Biochemist: The target is the vertebrate U8 snoRNA-decapping enzyme: KAGRRRKDSLRLSGHRHACHAMIFASCPDKVFGKIPVRYAVLMQMRFDGRLGFPGGFVDSRDGFLEAGLNRELSEELGLQPGLLCLTEREHVLAHVLPLHRDRPVVAHFYMRELSLMQLRDVERAALRACEYGAEVMGMVRVPLYTLRDGVSGLPAFLCNSFAGTAREQLLWALAARRLLPPGRLREACEIARVPVPALAL

The starting binder is a nanobody: QVQLVESGGGLVQPGGSLRLSCAASRSLSAFVEVGWYRQAPGKERESVASHWSGEPPRYADSVKGRFTISRDNAKNTVYLQMNSLKPEDTAVYYCTTLDRKSGDLSWGQGTQVTVSS

Backbone model:
Amino acid sequence: KAGRRRKDSLRLSGHRHACHAMIFASCPDKVFGKIPVRYAVLMQMRFDGRLGFPGGFVDSRDGFLEAGLNRELSEELGLQPGLLCLTEREHVLAHVLPLHRDRPVVAHFYMRELSLMQLRDVERAALRACEYGAEVMGMVRVPLYTLRDGVSGLPAFLCNSFAGTAREQLLWALAARRLLPPGRLREACEIARVPVPALAL
Amino acid sequence: QVQLVESGGGLVQPGGSLRLSCAASRSLSAFVEVGWYRQAPGKERESVASHWSGEPPRYADSVKGRFTISRDNAKNTVYLQMNSLKPEDTAVYYCTTLDRKSGDLSWGQGTQVTVSS
Repeated sequence: KAGRRRKDSLRLSGHRHACHAMIFASCPDKVFGKIPVRYAVLMQMRFDGRLGFPGGFVDSRDGFLEAGLNRELSEELGLQPGLLCLTEREHVLAHVLPLHRDRPVVAHFYMRELSLMQLRDVERAALRACEYGAEVMGMVRVPLYTLRDGVSGLPAFLCNSFAGTAREQLLWALAARRLLPPGRLREACEIARVPVPALAL
Repeated sequence: QVQLVESGGGLVQPGGSLRLSCAASRSLSAFVEVGWYRQAPGKERESVASHWSGEPPRYADSVKGRFTISRDNAKNTVYLQMNSLKPEDTAVYYCTTLDRKSGDLSWGQGTQVTVSS
């Protein structure tokens, strides 16, 4: 029903909301010609050295969640109008964060699969974003593979510091969309000593 | 990591005033919310004052009309003006910030306020 989308946008005036997006693409490339990459999954290295997804808090001036999300994406990724616009259809997860006792923060997570060519366009545009070199220190692709030593690749990546709930969101997304085998995801989490997402148990 | 350094605490008589300061290591524009919490001995931390960007400040009922949160963006400093202090205001006061992008909550180390007669 069309009215439910409008009701969601009206909630912004009464609650604190953060919106973040995972932009990804199927990727046929292989590392060293042998190790399947599987997907290109984008994250940012922030000014503080922590990894995160593009996004941020939505405020009352945005009007609704996706307006705020798309504003943040434009600022952080340098996207031209019309190149990438996320809608309610890309929303995949919301949960209340225990960050504040007096006013709950709702974390909204979006996922958008692009073609690899479009994803490369996003990577190139990000170099021209106004926040590049200021609040964003770089774009990275998440290694979904594990090398022969059992630790290099995804396990080592998961050992980095992540901003907010970005690590939990990444792990949820990898499991929910099966971007790598669940057993591989579980092993990487165990090696990194981070909680295994419920979907991978 | 954002550093938050509180100052301005001390010993004061009932009815007196103190102004707490919190110097942030980053521009205040990086935060969607700034605030103050306090913790009295044997009690849980409680929100005292908060200021969400673009909204009016909010206060705990116990301090409304007596406390005022403010900021000086040029000095990257958040203030808490505390007037008409009561013995029940005795606590360690903590400055807090909420990162505009990540939602990370940062805390200072706290400054002691003691109100006694």

Where does it sit?

Structural biologist: Over target strands carrying R16, H20, R46 and F57, beside helical E72 and E76 and a loop spanning L97 to R103. Numbering is sequential along each chain, without an antibody scheme. All structures and binding effects here are predictions, not experimental findings.

Biochemist: Trial 1 edits the binder from E to Q at position 55 and D to L at 99. What happens?

Structural biologist: Computed binding goes down sharply, with no reliable pose. In the parent, CDR2's E55 pairs with target R103 and CDR3's D99 with target R46. Removing both charges probably costs those salt bridges. The starting design stays.

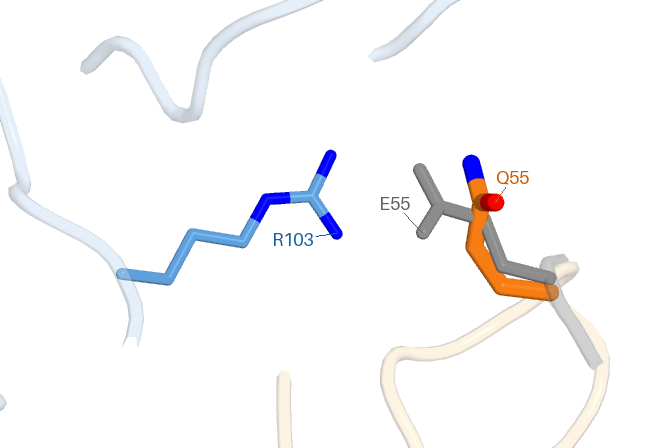
E to Q at 55 near target R103, overlaid on the parent's pose; close-ups show old side chains gray, new ones orange and target residues blue. In every panel, a dashed line is a polar contact in that particular model; only those that persist from model to model count as bonds in the text.

Biochemist: What about V to N at position 32 with S to D at 102?

Structural biologist: A large predicted loss, and the placement is uncertain. The parent's V32, in CDR1, rests against target F57, and its S102 against target A163. More polar replacements may suit those nonpolar neighbors poorly. Neither is kept.

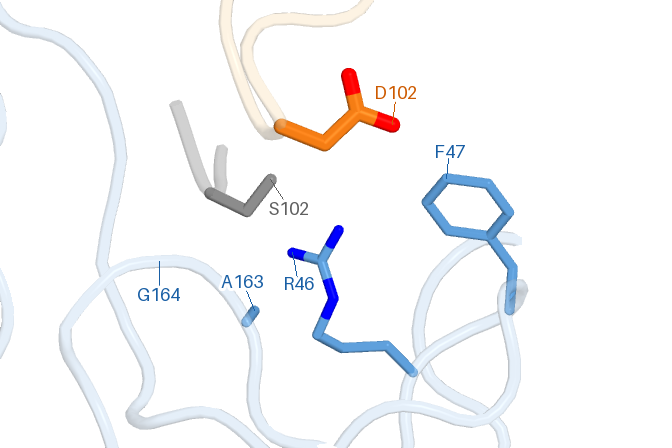
S to D at 102, with target R46, F47, A163 and G164.

Biochemist: And D to P at position 99 with S to H at 102?

Structural biologist: Predicted affinity is lower, so the parent stands. Proline cannot replace aspartate's salt bridge to target R46, and histidine needs more room beside target A163. Without a trustworthy pose, both explanations are tentative.

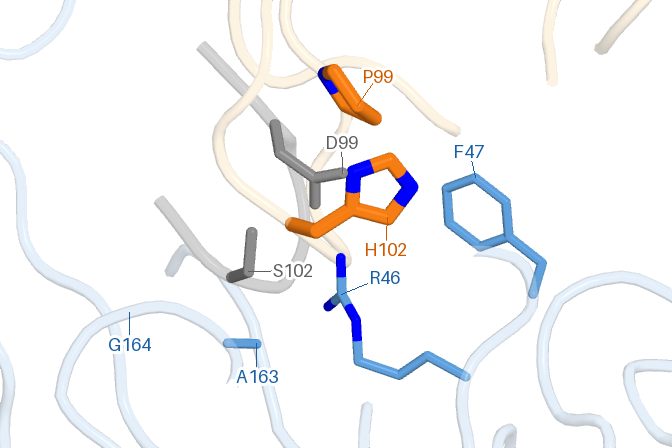
S to H at 102 and D to P at 99, with target R46, F47, A163 and G164.

Biochemist: Trial 4 is A to G at position 30.

Structural biologist: That is predicted to stabilize the complex, and it becomes the parent. Neither residue at this CDR1 position touches the target consistently, and binder S47 loses a hydrogen bond to target D102. The contacts don't explain the gain.

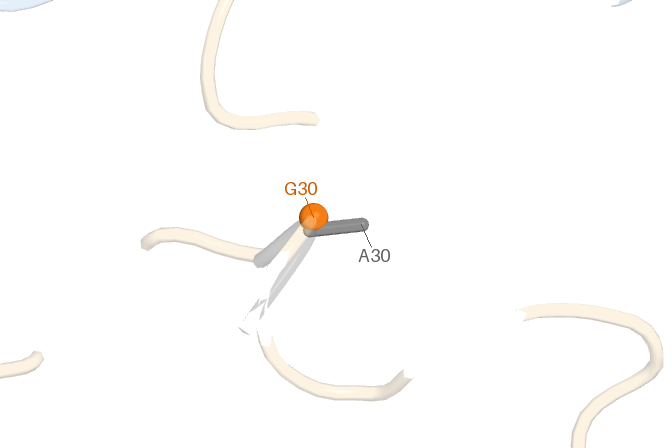
A to G at 30, with no target residue close enough to draw.

Biochemist: How does E to T at position 33 fare?

Structural biologist: Predicted affinity is much lower, and no pose is convincing. The parent's E33, in CDR1, hydrogen-bonds to target H100. Threonine is shorter and uncharged, so it may fail to engage that loop. Glutamate stays.

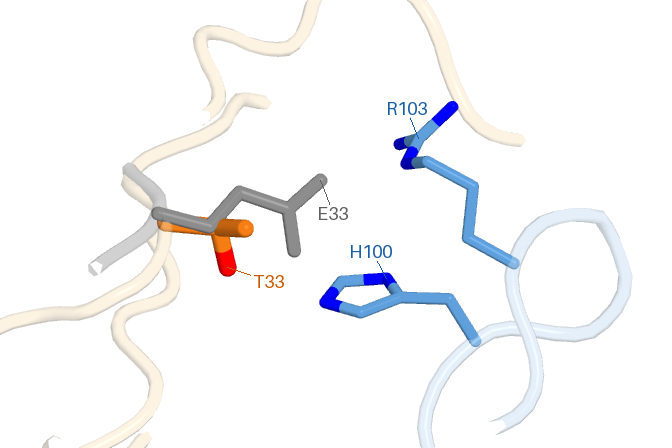
E to T at 33, overlaid on the parent's pose, with target H100 and R103.

Biochemist: Trial 6 combines L to D at position 98 and L to I at 105.

Structural biologist: Computed binding falls steeply, without a dependable pose, and both are dropped. These CDR3 leucines lie against target F57 and H100, respectively. A carboxylate beside a phenyl ring is plausibly costly, though the trial cannot separate the edits.

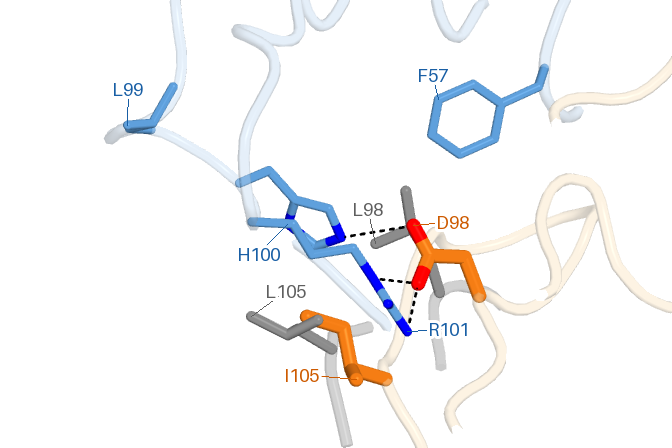
L to D at 98 and L to I at 105, with target F57, L99, H100 and R101.

Biochemist: What comes of W to F at position 52 with E to S at 55?

Structural biologist: They are predicted to destabilize the complex greatly, leaving its arrangement unclear. In this parent's CDR2, W52 covers target R16 and F57, while E55 now pairs with that arginine. A smaller ring and a missing charge could both loosen the hold. The parent remains.

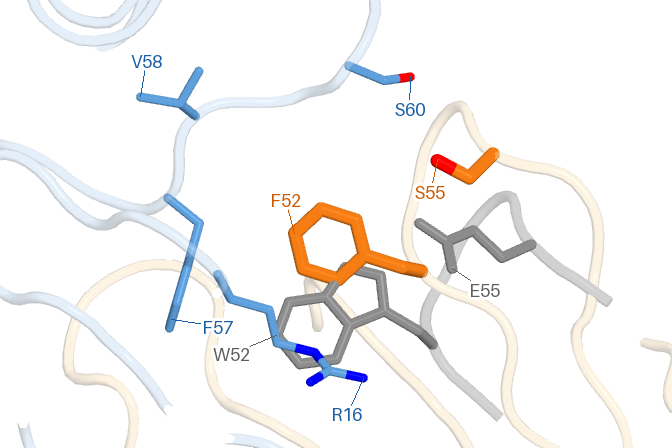
W to F at 52 and E to S at 55, with target R16, F57, V58 and S60.

Biochemist: Trial 8 has R to I at position 26 and R to K at 58.

Structural biologist: A predicted gain, and both carry forward. In CDR1, I26 retains the contact with target F47 but gives up a salt bridge to target E135. In CDR2, K58 stops packing against target R103, though its charge remains near that residue and target R16. Isoleucine may suit the aromatic neighbor better, but neither edit is isolated.

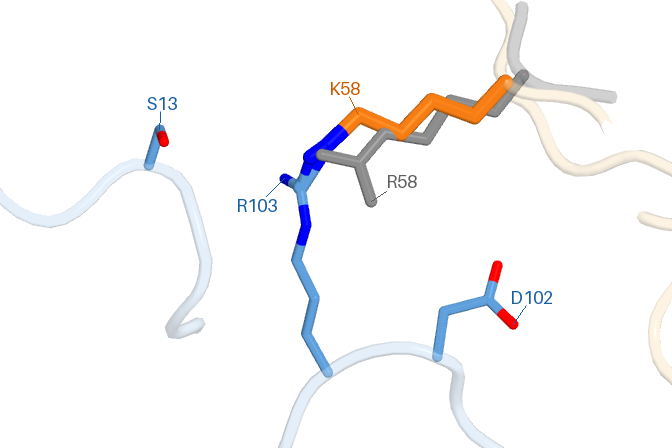
R to K at 58, with target S13, D102 and R103.

Biochemist: And S to L at position 50 with G to V at 103?

Structural biologist: Computed binding goes up, giving a new parent. The binder's glycine only grazed target F57, whereas valine nestles against target L97, L99 and V105. Binder L50 brushes target R103, where serine had no lasting contact. Framework E44 and S47 also engage target R101 and D102, respectively. Covering the hydrophobic patch is a likely contributor, though the edits share the credit.

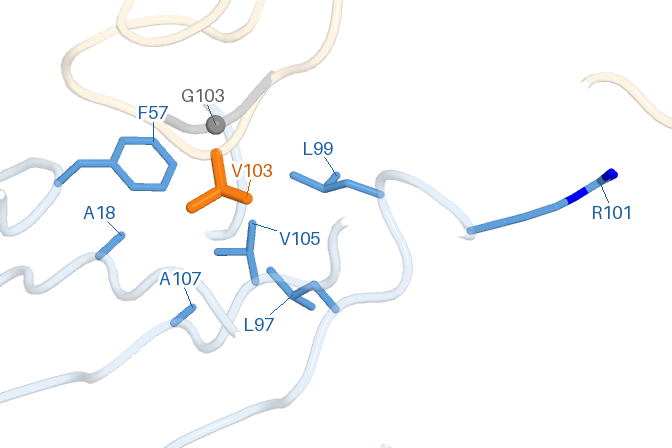
G to V at 103, with target A18, F57, L97, L99, V105 and A107.

Biochemist: Trial 10 is S to V at position 102 and L to N at 105.

Structural biologist: Predicted affinity is lower, and neither is retained. Binder V102 adds contact with target R46 alongside A163, but N105 only skims target L99, which leucine packed against. Binder D104 also loses its hydrogen bond to the target G164 backbone. Weaker nonpolar packing may be part of the cost.

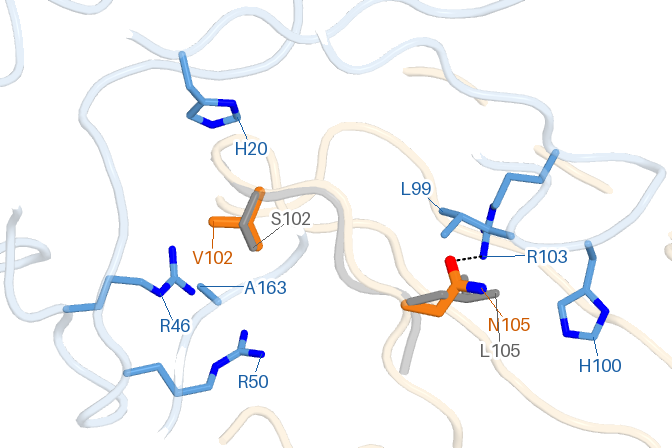
S to V at 102 and L to N at 105, with target H20, R46, L99, R103 and A163.

Biochemist: What about L to E at position 50 with S to D at 102?

Structural biologist: A predicted loss, so the parent holds. Binder E50 forms a salt bridge with target R103, and binder D102 adds one with target R46, plus a hydrogen bond to target H20. Meanwhile, binder S47 loses a hydrogen bond to target D102, and W52 leaves target R103. The new pairs may not repay the cost of stripping water from their charges.

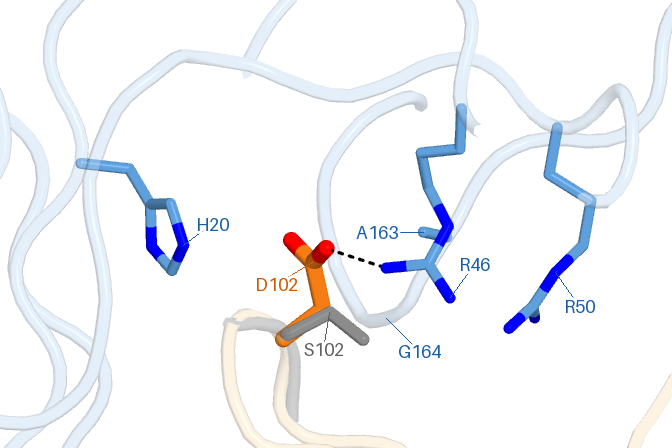
S to D at 102, with target H20, R46, R50, A163 and G164.

Biochemist: Trial 12 brings L to M at position 50 and L to F at 105.

Structural biologist: Predicted affinity is higher, and this becomes the parent. Binder M50 lightly touches target D102 as well as R103. Binder F105 keeps leucine's contact with target L99 and adds target R103. An aromatic face can suit both leucine and arginine, which may help, although methionine could contribute too.

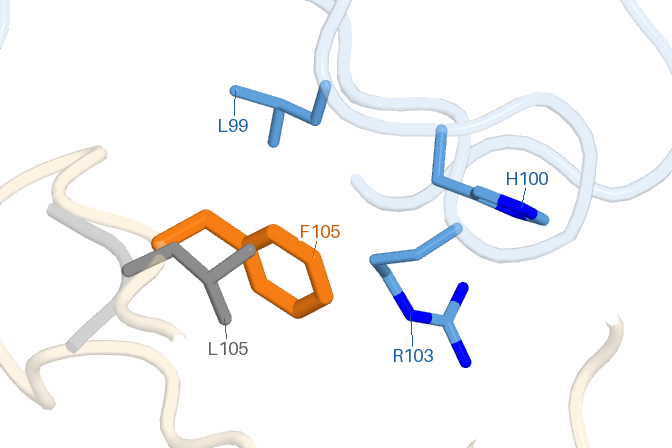
L to F at 105, with target L99, H100 and R103.

Biochemist: How about E to D at position 55 with R to Q at 100?

Structural biologist: Computed binding drops heavily, and both are discarded. Binder D55 still pairs with target R16, and Q100 makes a backbone hydrogen bond with target F57, which arginine only grazed. However, framework E44, R45 and S47 lose polar links to target H100, R101 and D102. That loosening may explain the drop.

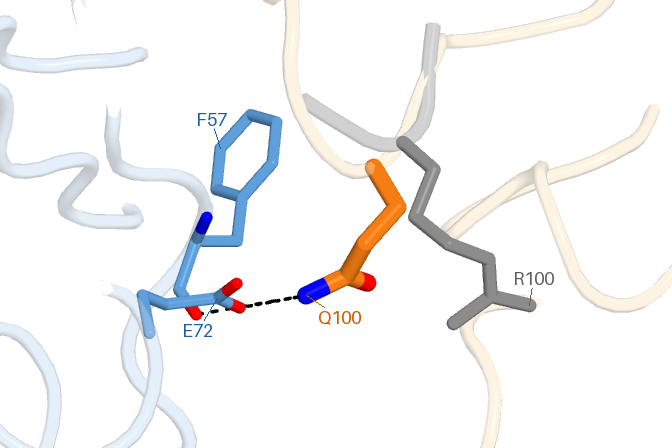
R to Q at 100, with target F57 and E72.

Biochemist: Trial 14 is V to I at position 103 and F to L at 105.

Structural biologist: The pair is predicted to destabilize the complex and is not kept. Binder I103 extends valine's contacts to target A18, H20, F57 and A107, while L105 retains phenylalanine's partners. Binder R45 loses its backbone hydrogen bond to target H100. Crowding or the missing ring could matter, but the contacts don't settle it.

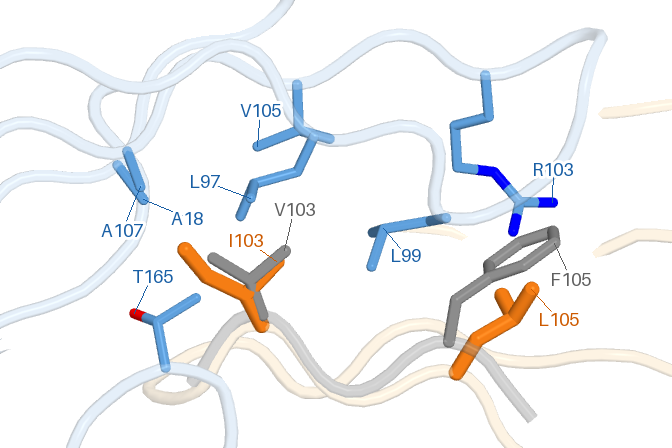
V to I at 103 and F to L at 105, with target A18, L97, L99, R103, V105 and A107.

Biochemist: And W to E at position 52 with E to G at 55?

Structural biologist: A large predicted loss, leaving the parent in place. Binder E52 takes over the salt bridge to target R16 as position 55 loses contact. Tryptophan's packing against target R16, F57 and R103 disappears, suggesting that a charge pair cannot replace that broad surface.

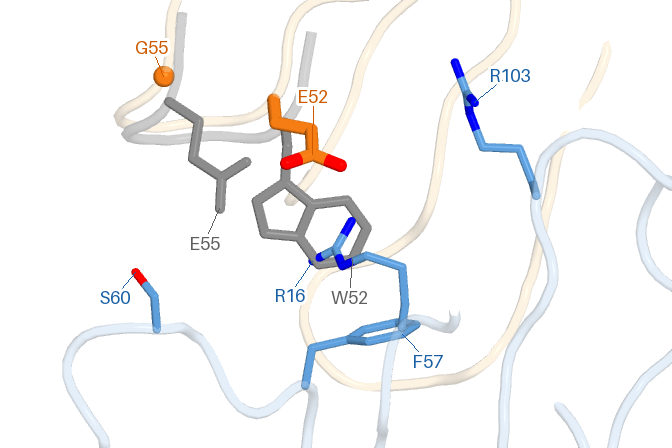
W to E at 52 and E to G at 55, with target R16, F57, S60 and R103.

Biochemist: Trial 16 pairs D to N at position 99 with S to H at 102.

Structural biologist: Predicted affinity is far lower, so neither carries forward. Binder N99 escapes the like charge of target D48 but loses the salt bridge to target R46. Binder H102 adds packing against target R46 and G52, apparently without compensating, and framework R45 and W107 lose contacts with target H100.

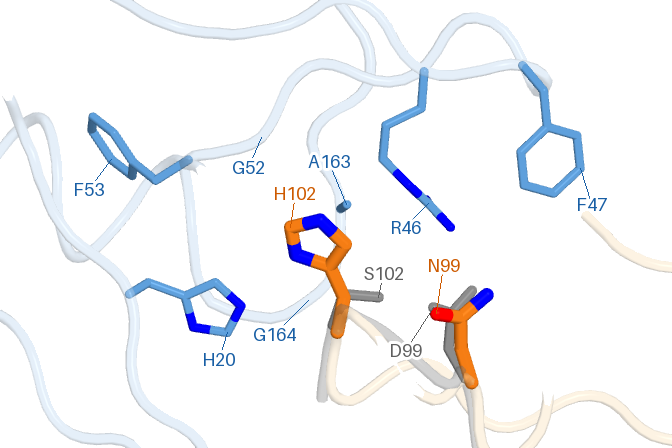
S to H at 102 and D to N at 99, with target H20, R46, G52 and A163.

Biochemist: What follows from G to D at position 54 with R to L at 100?

Structural biologist: Computed binding goes down markedly, and the parent stays. Where glycine had no regular partner, binder D54 pairs with target R16 and hydrogen-bonds to target S60, but approaches negatively charged target D59. Binder L100 bonds to target F57 through the backbone. Repulsion may contribute, as may lost framework hydrogen bonds to target H100 and D102.

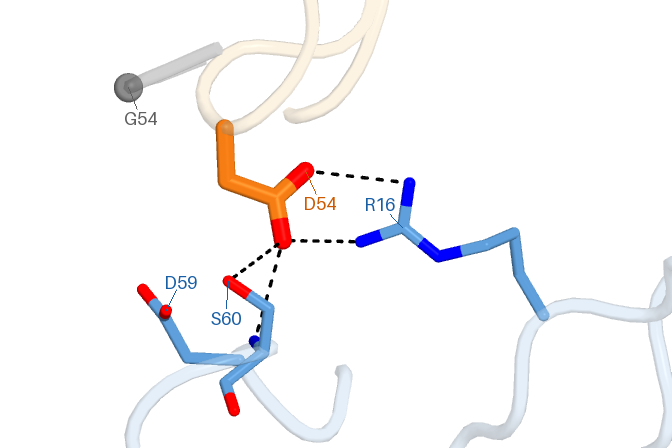
G to D at 54, with target R16, D59 and S60.

Biochemist: Trial 18 revisits W to F at position 52 and E to S at 55 on the current parent.

Structural biologist: Again a large predicted loss, and both are rejected. Binder F52 merely grazes target R16, losing tryptophan's contacts with target F57 and R103, while S55 loses the salt bridge. Reduced packing and lost charge pairing probably both contribute.

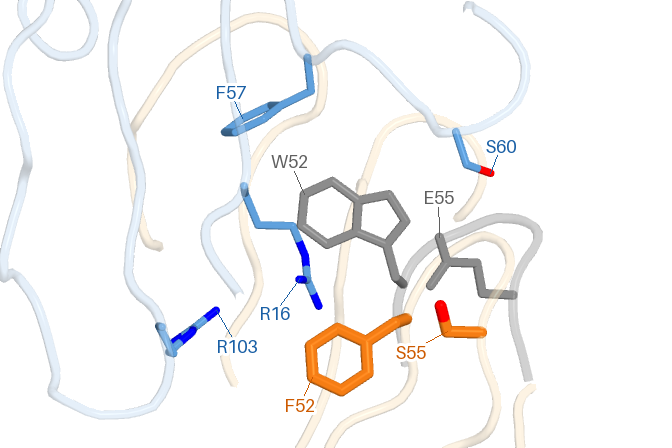
W to F at 52 and E to S at 55, with target R16, F57, S60 and R103.

Biochemist: Which design is best overall?

Structural biologist: The one from trial 12, carrying I26, G30, M50, K58, V103 and F105. Its predicted affinity is far higher than the start's, and its interface is confidently modelled: QVQLVESGGGLVQPGGSLRLSCAASISLSGFVEVGWYRQAPGKERESVAMHWSGEPPKYADSVKGRFTISRDNAKNTVYLQMNSLKPEDTAVYYCTTLDRKSVDFSWGQGTQVTVSS

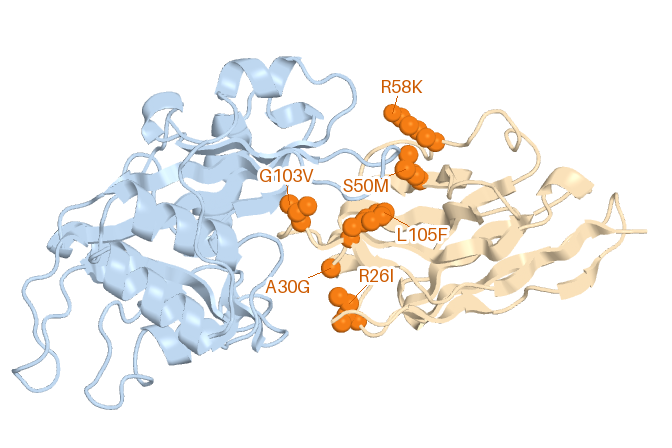
The final complex, with the target pale blue, the binder pale orange and side chains differing from the start as orange spheres.

Biochemist: What does this target want from a binder?

Structural biologist: The predictions favor nonpolar packing surrounded by matched charges, though most evidence comes from paired edits. For packing, they favor binder V32, W52 and L98 around target F57, I26 against target F47, V103 on the target's L97, L99 and V105 patch, and aromatic F105 against target L99 and R103.

Acidic binder residues meet the target's arginines: E33 with R103, E44 with R101, E55 with R16, D99 with R46 and D104 with R50. Binder K101, never varied, meets target E72, E75, E76 and E131, while framework R45 and S47 hold the target loop at H100 and D102.

The predictions favor keeping binder S102 and R100, and avoiding a smaller side chain at 52, polar replacements at 32, 98 or 105, and loss of the acids at 33, 55 or 99. They also caution against adding contacts at the expense of the framework's hold on that loop.